# Fitting a nanobody to a helical face of a Paenibacillus ferredoxin

The surface this nanobody covers on ferredoxin from Paenibacillus is built from helices. Leucine and alanine form a small nonpolar patch, and beside it lies a highly charged stretch where arginines mingle with glutamates and an aspartate.

Target sequence: MINELKYKECIEACLQCMNACNVCYVSCLKEYELAMLRDCIALDRECADICAFAAQAMSRNSPFVKEICELCIQACLACAEECEKHDHDHCRQCAEACRRCADVCREMVGQL

Starting nanobody: QVQLVESGGGLVQAGGSLRLSCAASGFTVSTKNMYWYRQAPGKEREWVAAITSGSGETRYADSVKGRFTISRDNAKNTVYLQMNSLKPEDTAVYYCNVLLLNPGYKLLEYWGQGTQVTVSA

Predicted complex (target, then binder):
Amino acid sequence: MINELKYKECIEACLQCMNACNVCYVSCLKEYELAMLRDCIALDRECADICAFAAQAMSRNSPFVKEICELCIQACLACAEECEKHDHDHCRQCAEACRRCADVCREMVGQL
Amino acid sequence: QVQLVESGGGLVQAGGSLRLSCAASGFTVSTKNMYWYRQAPGKEREWVAAITSGSGETRYADSVKGRFTISRDNAKNTVYLQMNSLKPEDTAVYYCNVLLLNPGYKLLEYWGQGTQVTVSA
């Protein structure tokens, strides 16, 4: 019960966030004014990679889950704050996924 | 200067209710995920509830789900924890918490001083 159920919600949140950040990344590259989106594009990439890594670490019960998920929280909050500066549906959706992921990871880390 | 000040704790009989308040200064509560934690004597601090920035999605620990409600009042820059159907097991110091990022993306953790909740049988 403890390890599989303990991480399941967090793994799912990280995978959803990874997907939202990747969608936002490619969608930003299609926008007319790329210079305005440079930081969003960069943070989308960082957050997607870190969320994917966190999901993998949790799936294998890594001894470093706490530290990896703390990094994931940091990346998700940074990505959300940047995406909120932009008025695009994909940026708003990405920010929402990042905020939820940070919250779920914070809840899980606080129980460790 | 970031500050979190909890209030509203006290002594209450089992089955009773209390509403805790967390007044924030130095940042805007609606733009940050906000948390309540609690710590019973001799125990580790445990997460109780969260409210996300923006949409205000709420999440709860299983032990309080259905009994506690987190909310915020953006005009007062304040987060609340409504605690209903209180049990002696809810006795703890309750803390408000926020995670902020500095410009270098370093996480900064801020806690209030806590407010005591005591639930008598």

Residues are numbered sequentially along each chain, without an antibody numbering scheme. All structures and effects on binding described here come from computation, and none has been measured.

At the start, the binder's third loop, CDR3, covers target Leu43, Leu77 and Ala78, while CDR1 and CDR2 meet the charged stretch. Binder Tyr35, Tyr37, Asn97, Leu99 and Glu109 surround target Arg106. Each round alters the working design, the best so far, and is judged against it.

## Round 1: p.Tyr35Leu

With p.Tyr35Leu in CDR1, predicted affinity decreases sharply. The tyrosine rests against target Arg106, and the variant has no reliable placement on the target. Leucine probably cannot replace the flat aromatic face that suits an arginine.

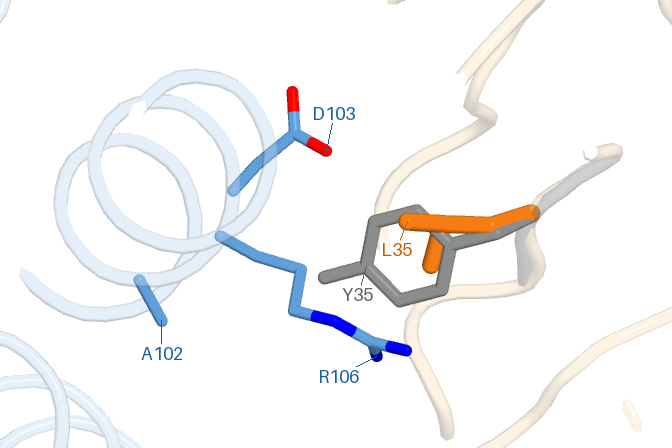
p.Tyr35Leu overlaid on the earlier pose, with the old side chain gray, the new one orange, and target Ala102, Asp103 and Arg106 blue. Here and below, any dashes link polar atoms that lie close in one sampled model; the discussion ignores those that don't recur across predictions.

## Round 2: p.Gly54His

The CDR2 change p.Gly54His is predicted to boost binding and joins the working design. Glycine has no steady partner, whereas histidine's polar ring lies against target Glu84 and hydrogen-bonds to it. Binder Thr31 and Asn33 also gain contacts with target Arg99, so the benefit may extend into CDR1.

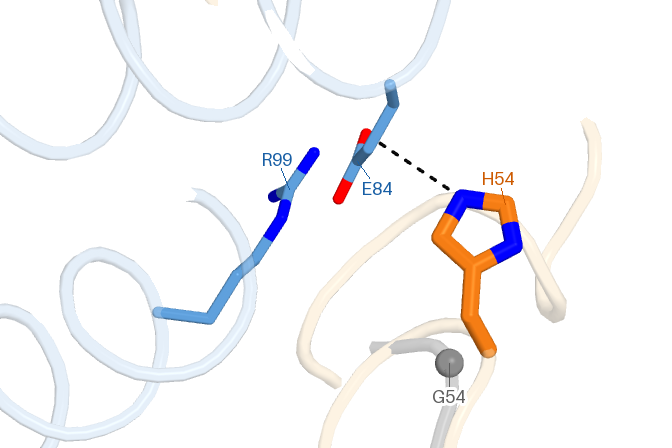
p.Gly54His with target Glu84 and Arg99.

## Round 3: p.Tyr35Ile/p.Arg59Tyr/p.Leu101Val

Together, p.Tyr35Ile/p.Arg59Tyr/p.Leu101Val greatly decrease predicted affinity. In the working design, binder Tyr35 meets target Asp103 and Arg106, Arg59 in CDR2 forms salt bridges with target Glu9 and Glu107, and Leu101 in CDR3 covers target Leu77 and Ala78. The variant's binding geometry is uncertain, and the blame cannot be apportioned.

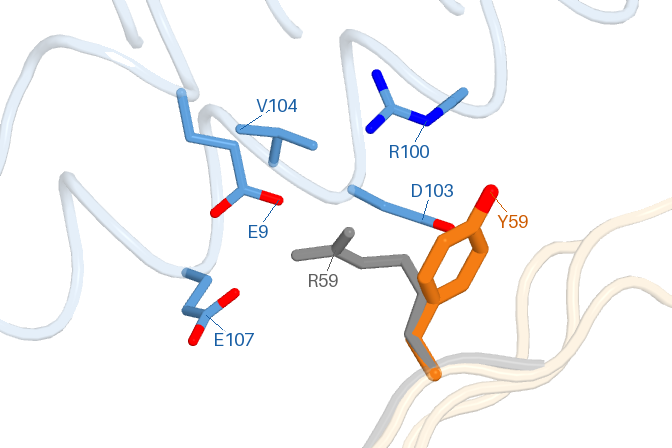
p.Arg59Tyr overlaid on the earlier pose, near target Glu9, Arg100 and Glu107.

## Round 4: p.Leu99Ile

In CDR3, p.Leu99Ile is predicted to diminish binding severely. Leucine fits against target Leu77 and Arg106, but no dependable complex emerges with isoleucine. The two are equal in size, so branching closer to the backbone may be what spoils the fit.

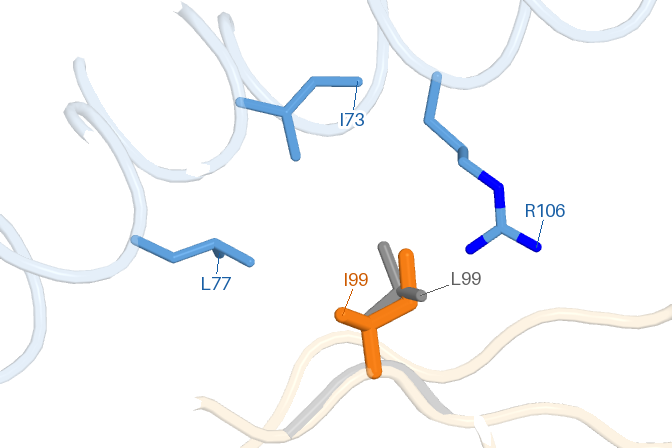
p.Leu99Ile among target Ile73, Leu77 and Arg106.

## Round 5: p.Asn97Gln

After p.Asn97Gln, also in CDR3, predicted affinity decreases steeply. Asparagine hydrogen-bonds to target Arg106. Glutamine carries the same amide one carbon farther out, perhaps too far for that bond, although the modelled arrangement is too doubtful to confirm this.

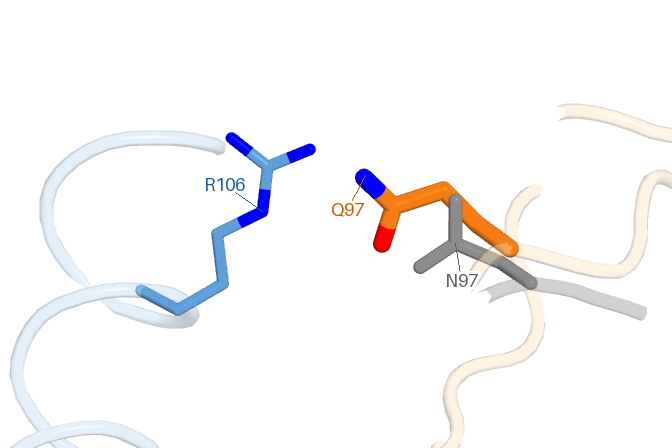
p.Asn97Gln beside target Arg106.

## Round 6: p.Arg59Leu

The change p.Arg59Leu leaves predicted affinity about the same, and the working design keeps arginine. Salt bridges to target Glu9 and Glu107 give way to packing against Asp103 and Val104. That packing, plus relief from the like charge of target Arg100, may offset the lost bridges.

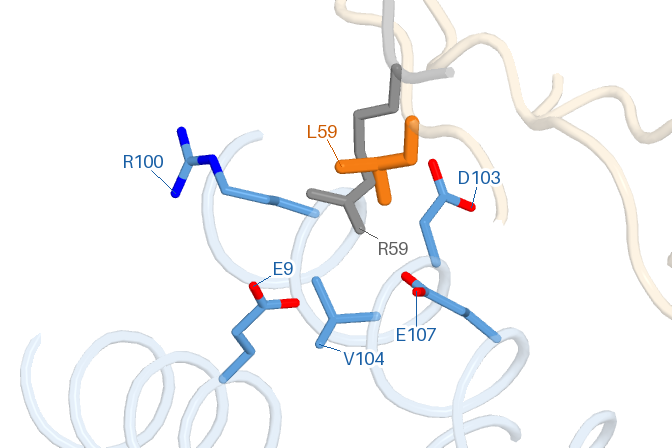
p.Arg59Leu with target Glu9, Arg100, Asp103, Val104 and Glu107.

## Round 7: p.Lys106Asn

The CDR3 change p.Lys106Asn brings a large decrease in predicted affinity. Binder Lys106 only grazes target Gln74, yet the variant cannot be placed with confidence. The contacts do not explain this result.

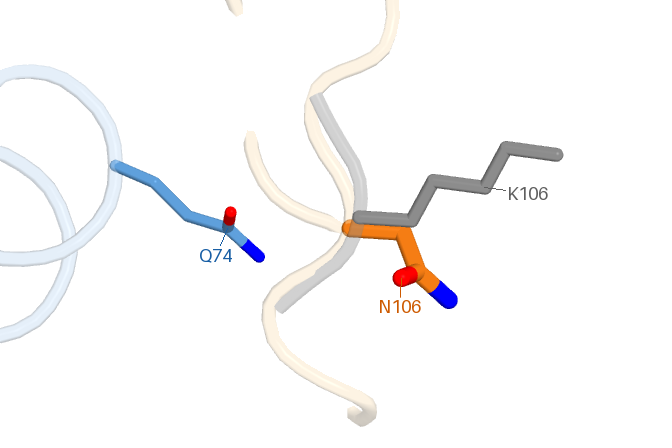
Binder p.Lys106Asn near target Gln74.

## Round 8: p.Thr52Ala

In CDR2, p.Thr52Ala is predicted to diminish binding greatly. Threonine leans on target Arg99 and hydrogen-bonds to Asp103. Alanine removes both bulk and a hydroxyl, and without a trustworthy model of the complex, either loss could be responsible.

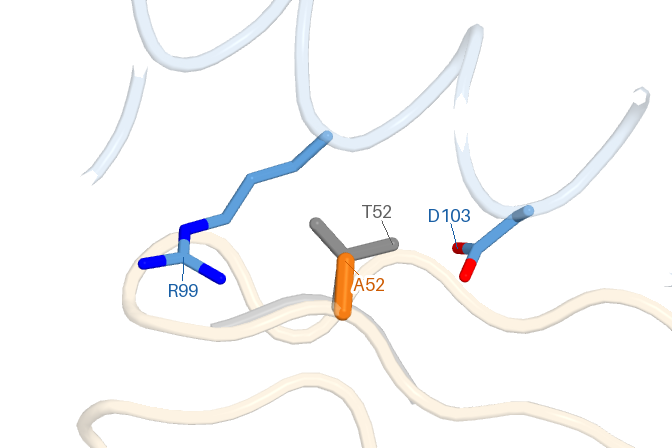
p.Thr52Ala beside target Arg99 and Asp103.

## Round 9: p.Thr52Met/p.Arg59Asn/p.Asn97Ser

With p.Thr52Met/p.Arg59Asn/p.Asn97Ser, predicted affinity decreases drastically. Binder Thr52, next to target Arg99 and Asp103, becomes longer, while the side chains reaching target Glu9, Glu107 and Arg106 become shorter. No clear binding mode remains, and the separate effects are unknown.

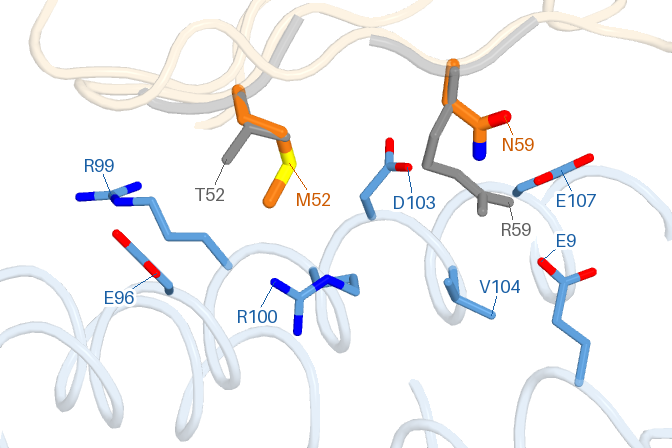
p.Arg59Asn and p.Thr52Met near target Glu9, Arg99, Asp103 and Glu107.

## Round 10: p.Lys32Met

The CDR1 change p.Lys32Met is predicted to diminish binding strongly. Lysine forms a salt bridge with target Glu81 while sitting near the like charge of Arg99. Neutral methionine would remove both attraction and repulsion, but its position is too uncertain to show what causes the loss.

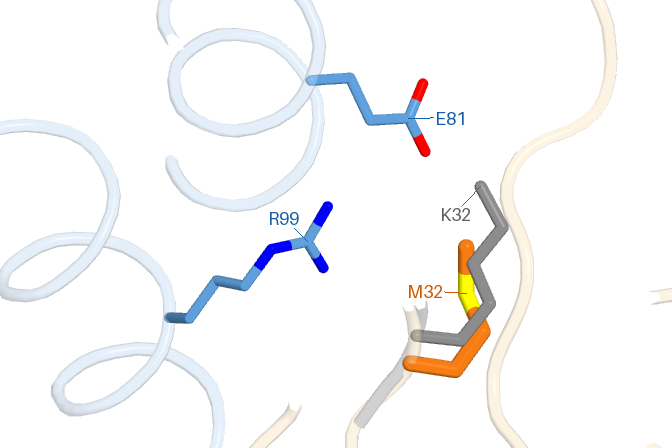
p.Lys32Met with target Glu81 and Arg99.

## Round 11: p.Ser55Gly

With p.Ser55Gly in CDR2, predicted affinity decreases. Serine makes no lasting target contact and the variant lacks a convincing fit, so contacts offer no explanation. Extra loop flexibility from glycine is one possibility.

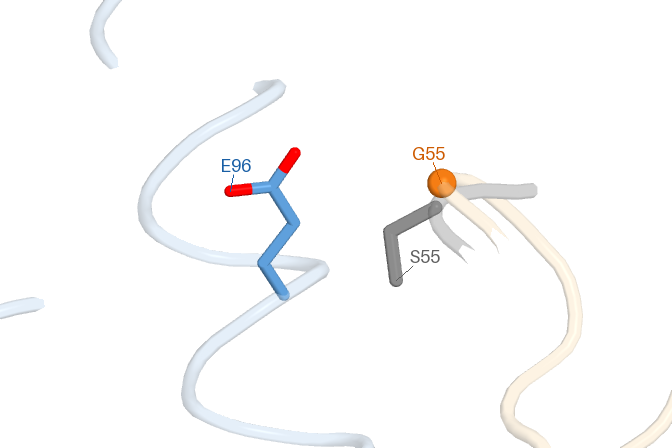
p.Ser55Gly near target Glu96.

## Round 12: p.Thr52Val

With p.Thr52Val, predicted affinity increases, and valine is carried forward. It trades threonine's contact with target Arg99 and hydrogen bond to Asp103 for packing against Asp103, which also gains a salt bridge from binder Arg59. Meanwhile, binder Lys32 loses its bridge to target Glu81, and Asn33 loses its packing against target Arg99 and bond to Asp103.

Valine is shaped like threonine but has no hydroxyl. Set beside the alanine result, this suggests that compact, branched bulk matters more here than hydrogen bonding.

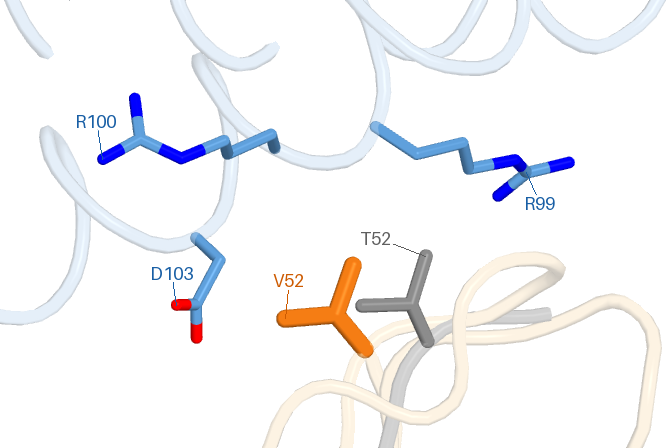
p.Thr52Val among target Arg99, Arg100 and Asp103.

## Round 13: p.His54Arg/p.Ser55Gly/p.Glu57Thr

The CDR2 combination p.His54Arg/p.Ser55Gly/p.Glu57Thr is predicted to boost binding greatly, and all three changes enter the working design. Binder position 54 leaves target Glu84, which binder Thr31 now touches and hydrogen-bonds to. Where Ser55 only brushes target Glu96, the Gly55 backbone bonds to it, and binder Asn33 again lies against target Arg99.

There are apparent costs: Arg54 approaches the like charge of target Arg92, Thr57 gives up a salt bridge to target Arg100, and framework Trp47 loses touch with target Glu107. The loop may settle better as a whole, but no single change can take the credit.

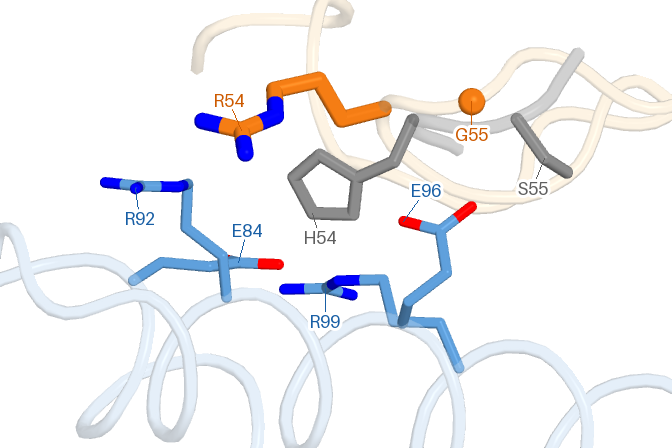
p.His54Arg and p.Ser55Gly with target Glu84, Arg92, Glu96 and Arg99.

## Round 14: p.Gly55Asn

Introducing p.Gly55Asn decreases predicted affinity. Asparagine retains the backbone hydrogen bond to target Glu96 and adds packing against it, so the contacts do not account for the decline. The loop in its present form may prefer glycine's backbone freedom.

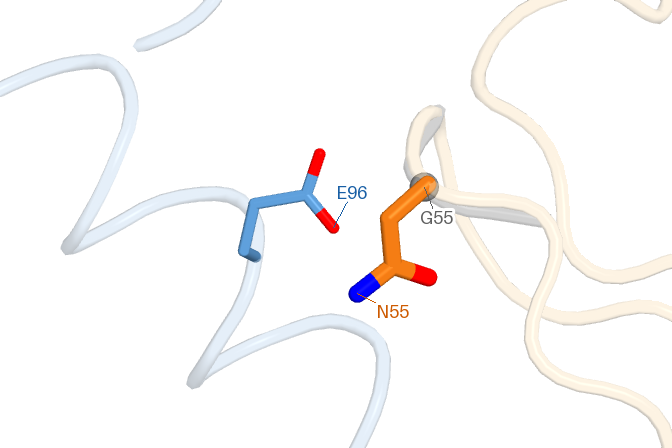
p.Gly55Asn beside target Glu96.

## Round 15: p.Arg59Tyr

On its own, p.Arg59Tyr is predicted to diminish binding sharply. Arginine now pairs with target Asp103 and Glu107, and the tyrosine variant finds no secure orientation. Since neutral leucine is tolerated in round 6, the rigid ring may be a problem beyond the lost charge.

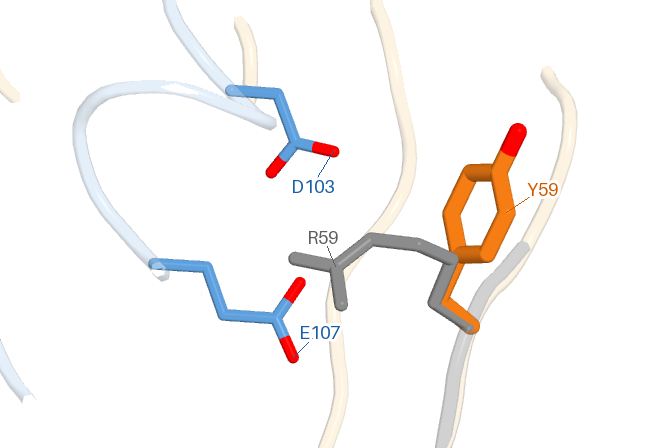
p.Arg59Tyr overlaid on the earlier pose, with target Asp103 and Glu107.

## Round 16: p.Lys32Tyr/p.Val52Ile/p.Lys106Ser

Under p.Lys32Tyr/p.Val52Ile/p.Lys106Ser, predicted affinity decreases by a wide margin. Tyr32 removes a positive charge near target Arg99 and rests on Glu81, Ile52 reaches target Arg99 as well as Asp103, and Ser106 skims target Gln74 as lysine does.

Binder Trp47 and Leu99 gain packing too, but Thr31 loses its hold on target Glu84, and Ser53 switches its hydrogen bond from target Glu96 to Arg99. Those losses may outweigh the gains, though which change is responsible is unresolved.

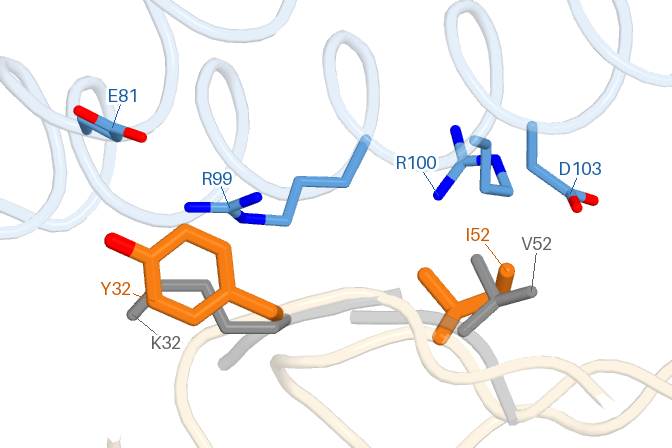
p.Val52Ile and p.Lys32Tyr with target Glu81, Arg99, Arg100 and Asp103.

## Round 17: p.Tyr105Ala

In CDR3, p.Tyr105Ala greatly decreases predicted affinity. The backbone hydrogen bond to target Gln74 survives, but the ring's contacts with target Leu43 and Ala78 disappear. Covering this nonpolar patch appears to be the tyrosine's main contribution.

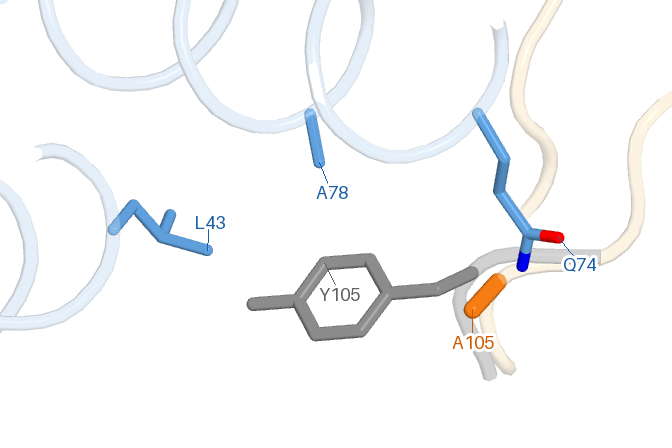
p.Tyr105Ala with target Leu43, Gln74 and Ala78.

## Round 18: p.Arg54Gly

Restoring the starting residue through p.Arg54Gly is predicted to diminish binding. The like charge near target Arg92 goes, but glycine scarcely reaches target Glu96, and binder Ser53 and Gly55 both lose their hydrogen bonds to it. Arginine may help indirectly, by positioning its neighbours.

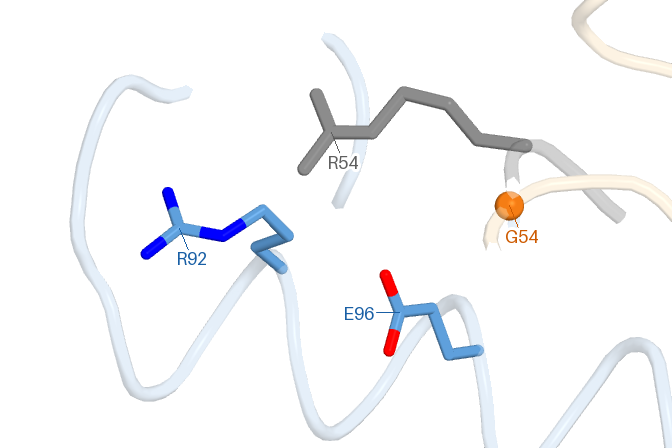
p.Arg54Gly near target Arg92 and Glu96.

## Round 19: p.Ala50Val/p.Gly55Asp/p.Arg59Lys

With p.Ala50Val/p.Gly55Asp/p.Arg59Lys in CDR2, predicted affinity decreases heavily. Valine adds bulk where alanine lightly touches target Asp103, aspartate brings negative charge where glycine bonds to target Glu96, and lysine replaces the arginine bridging target Asp103 and Glu107. Any of these could contribute, and the modelled complex is too unsettled to tell.

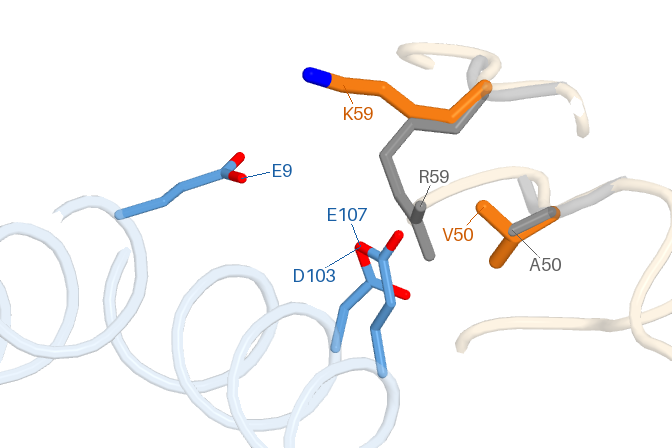
p.Arg59Lys and p.Ala50Val overlaid on the earlier pose, with target Glu9, Asp103 and Glu107.

## The resulting design

The best design overall comes from round 13 and differs from the start by p.Thr52Val/p.Gly54Arg/p.Ser55Gly/p.Glu57Thr, all in CDR2. Its predicted affinity is far higher than the starting nanobody's, and its interface is modelled with confidence.

Final sequence: QVQLVESGGGLVQAGGSLRLSCAASGFTVSTKNMYWYRQAPGKEREWVAAIVSRGGTTRYADSVKGRFTISRDNAKNTVYLQMNSLKPEDTAVYYCNVLLLNPGYKLLEYWGQGTQVTVSA

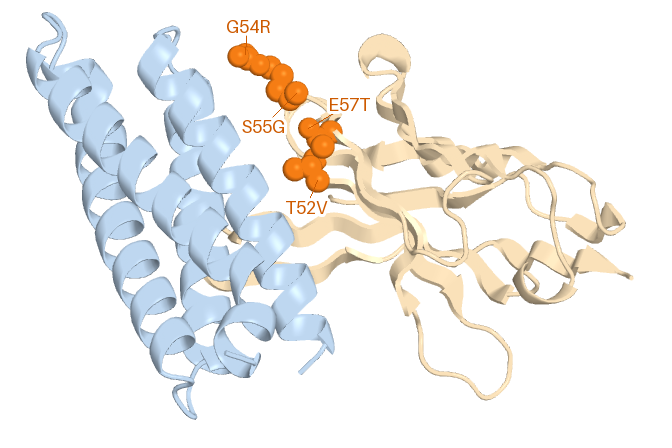
The whole final complex, with the target pale blue, the binder pale orange and side chains that differ from the start as orange spheres.

## What this target wants from a binder

The predictions favor a closely fitted shell around target Arg106: aromatic binder Tyr35 and Tyr37, a short amide at Asn97, nonpolar Leu99 and acidic Glu109. Even conservative changes at 97 and 99 fare badly, while 37 and 109 are untested. On the nonpolar patch, they favor the large ring of binder Tyr105, accompanied by Leu101 and Leu107.

In CDR2, they favor compact valine at 52 against target Asp103, and Arg54, Gly55 and Thr57 as a set, with the loop hydrogen-bonded to target Glu96. Context matters, since glycine at 55 is unfavorable when introduced alone. Binder position 59 suits arginine facing the target's acids, with leucine comparable in an earlier design.

In the binder, the predictions argue against alanine at 52 or 105, glycine at 54, asparagine at 55, leucine at 35 and tyrosine at 59. They also favor keeping Lys32 and Lys106, whose replacement proves costly although their final contacts give little hint why.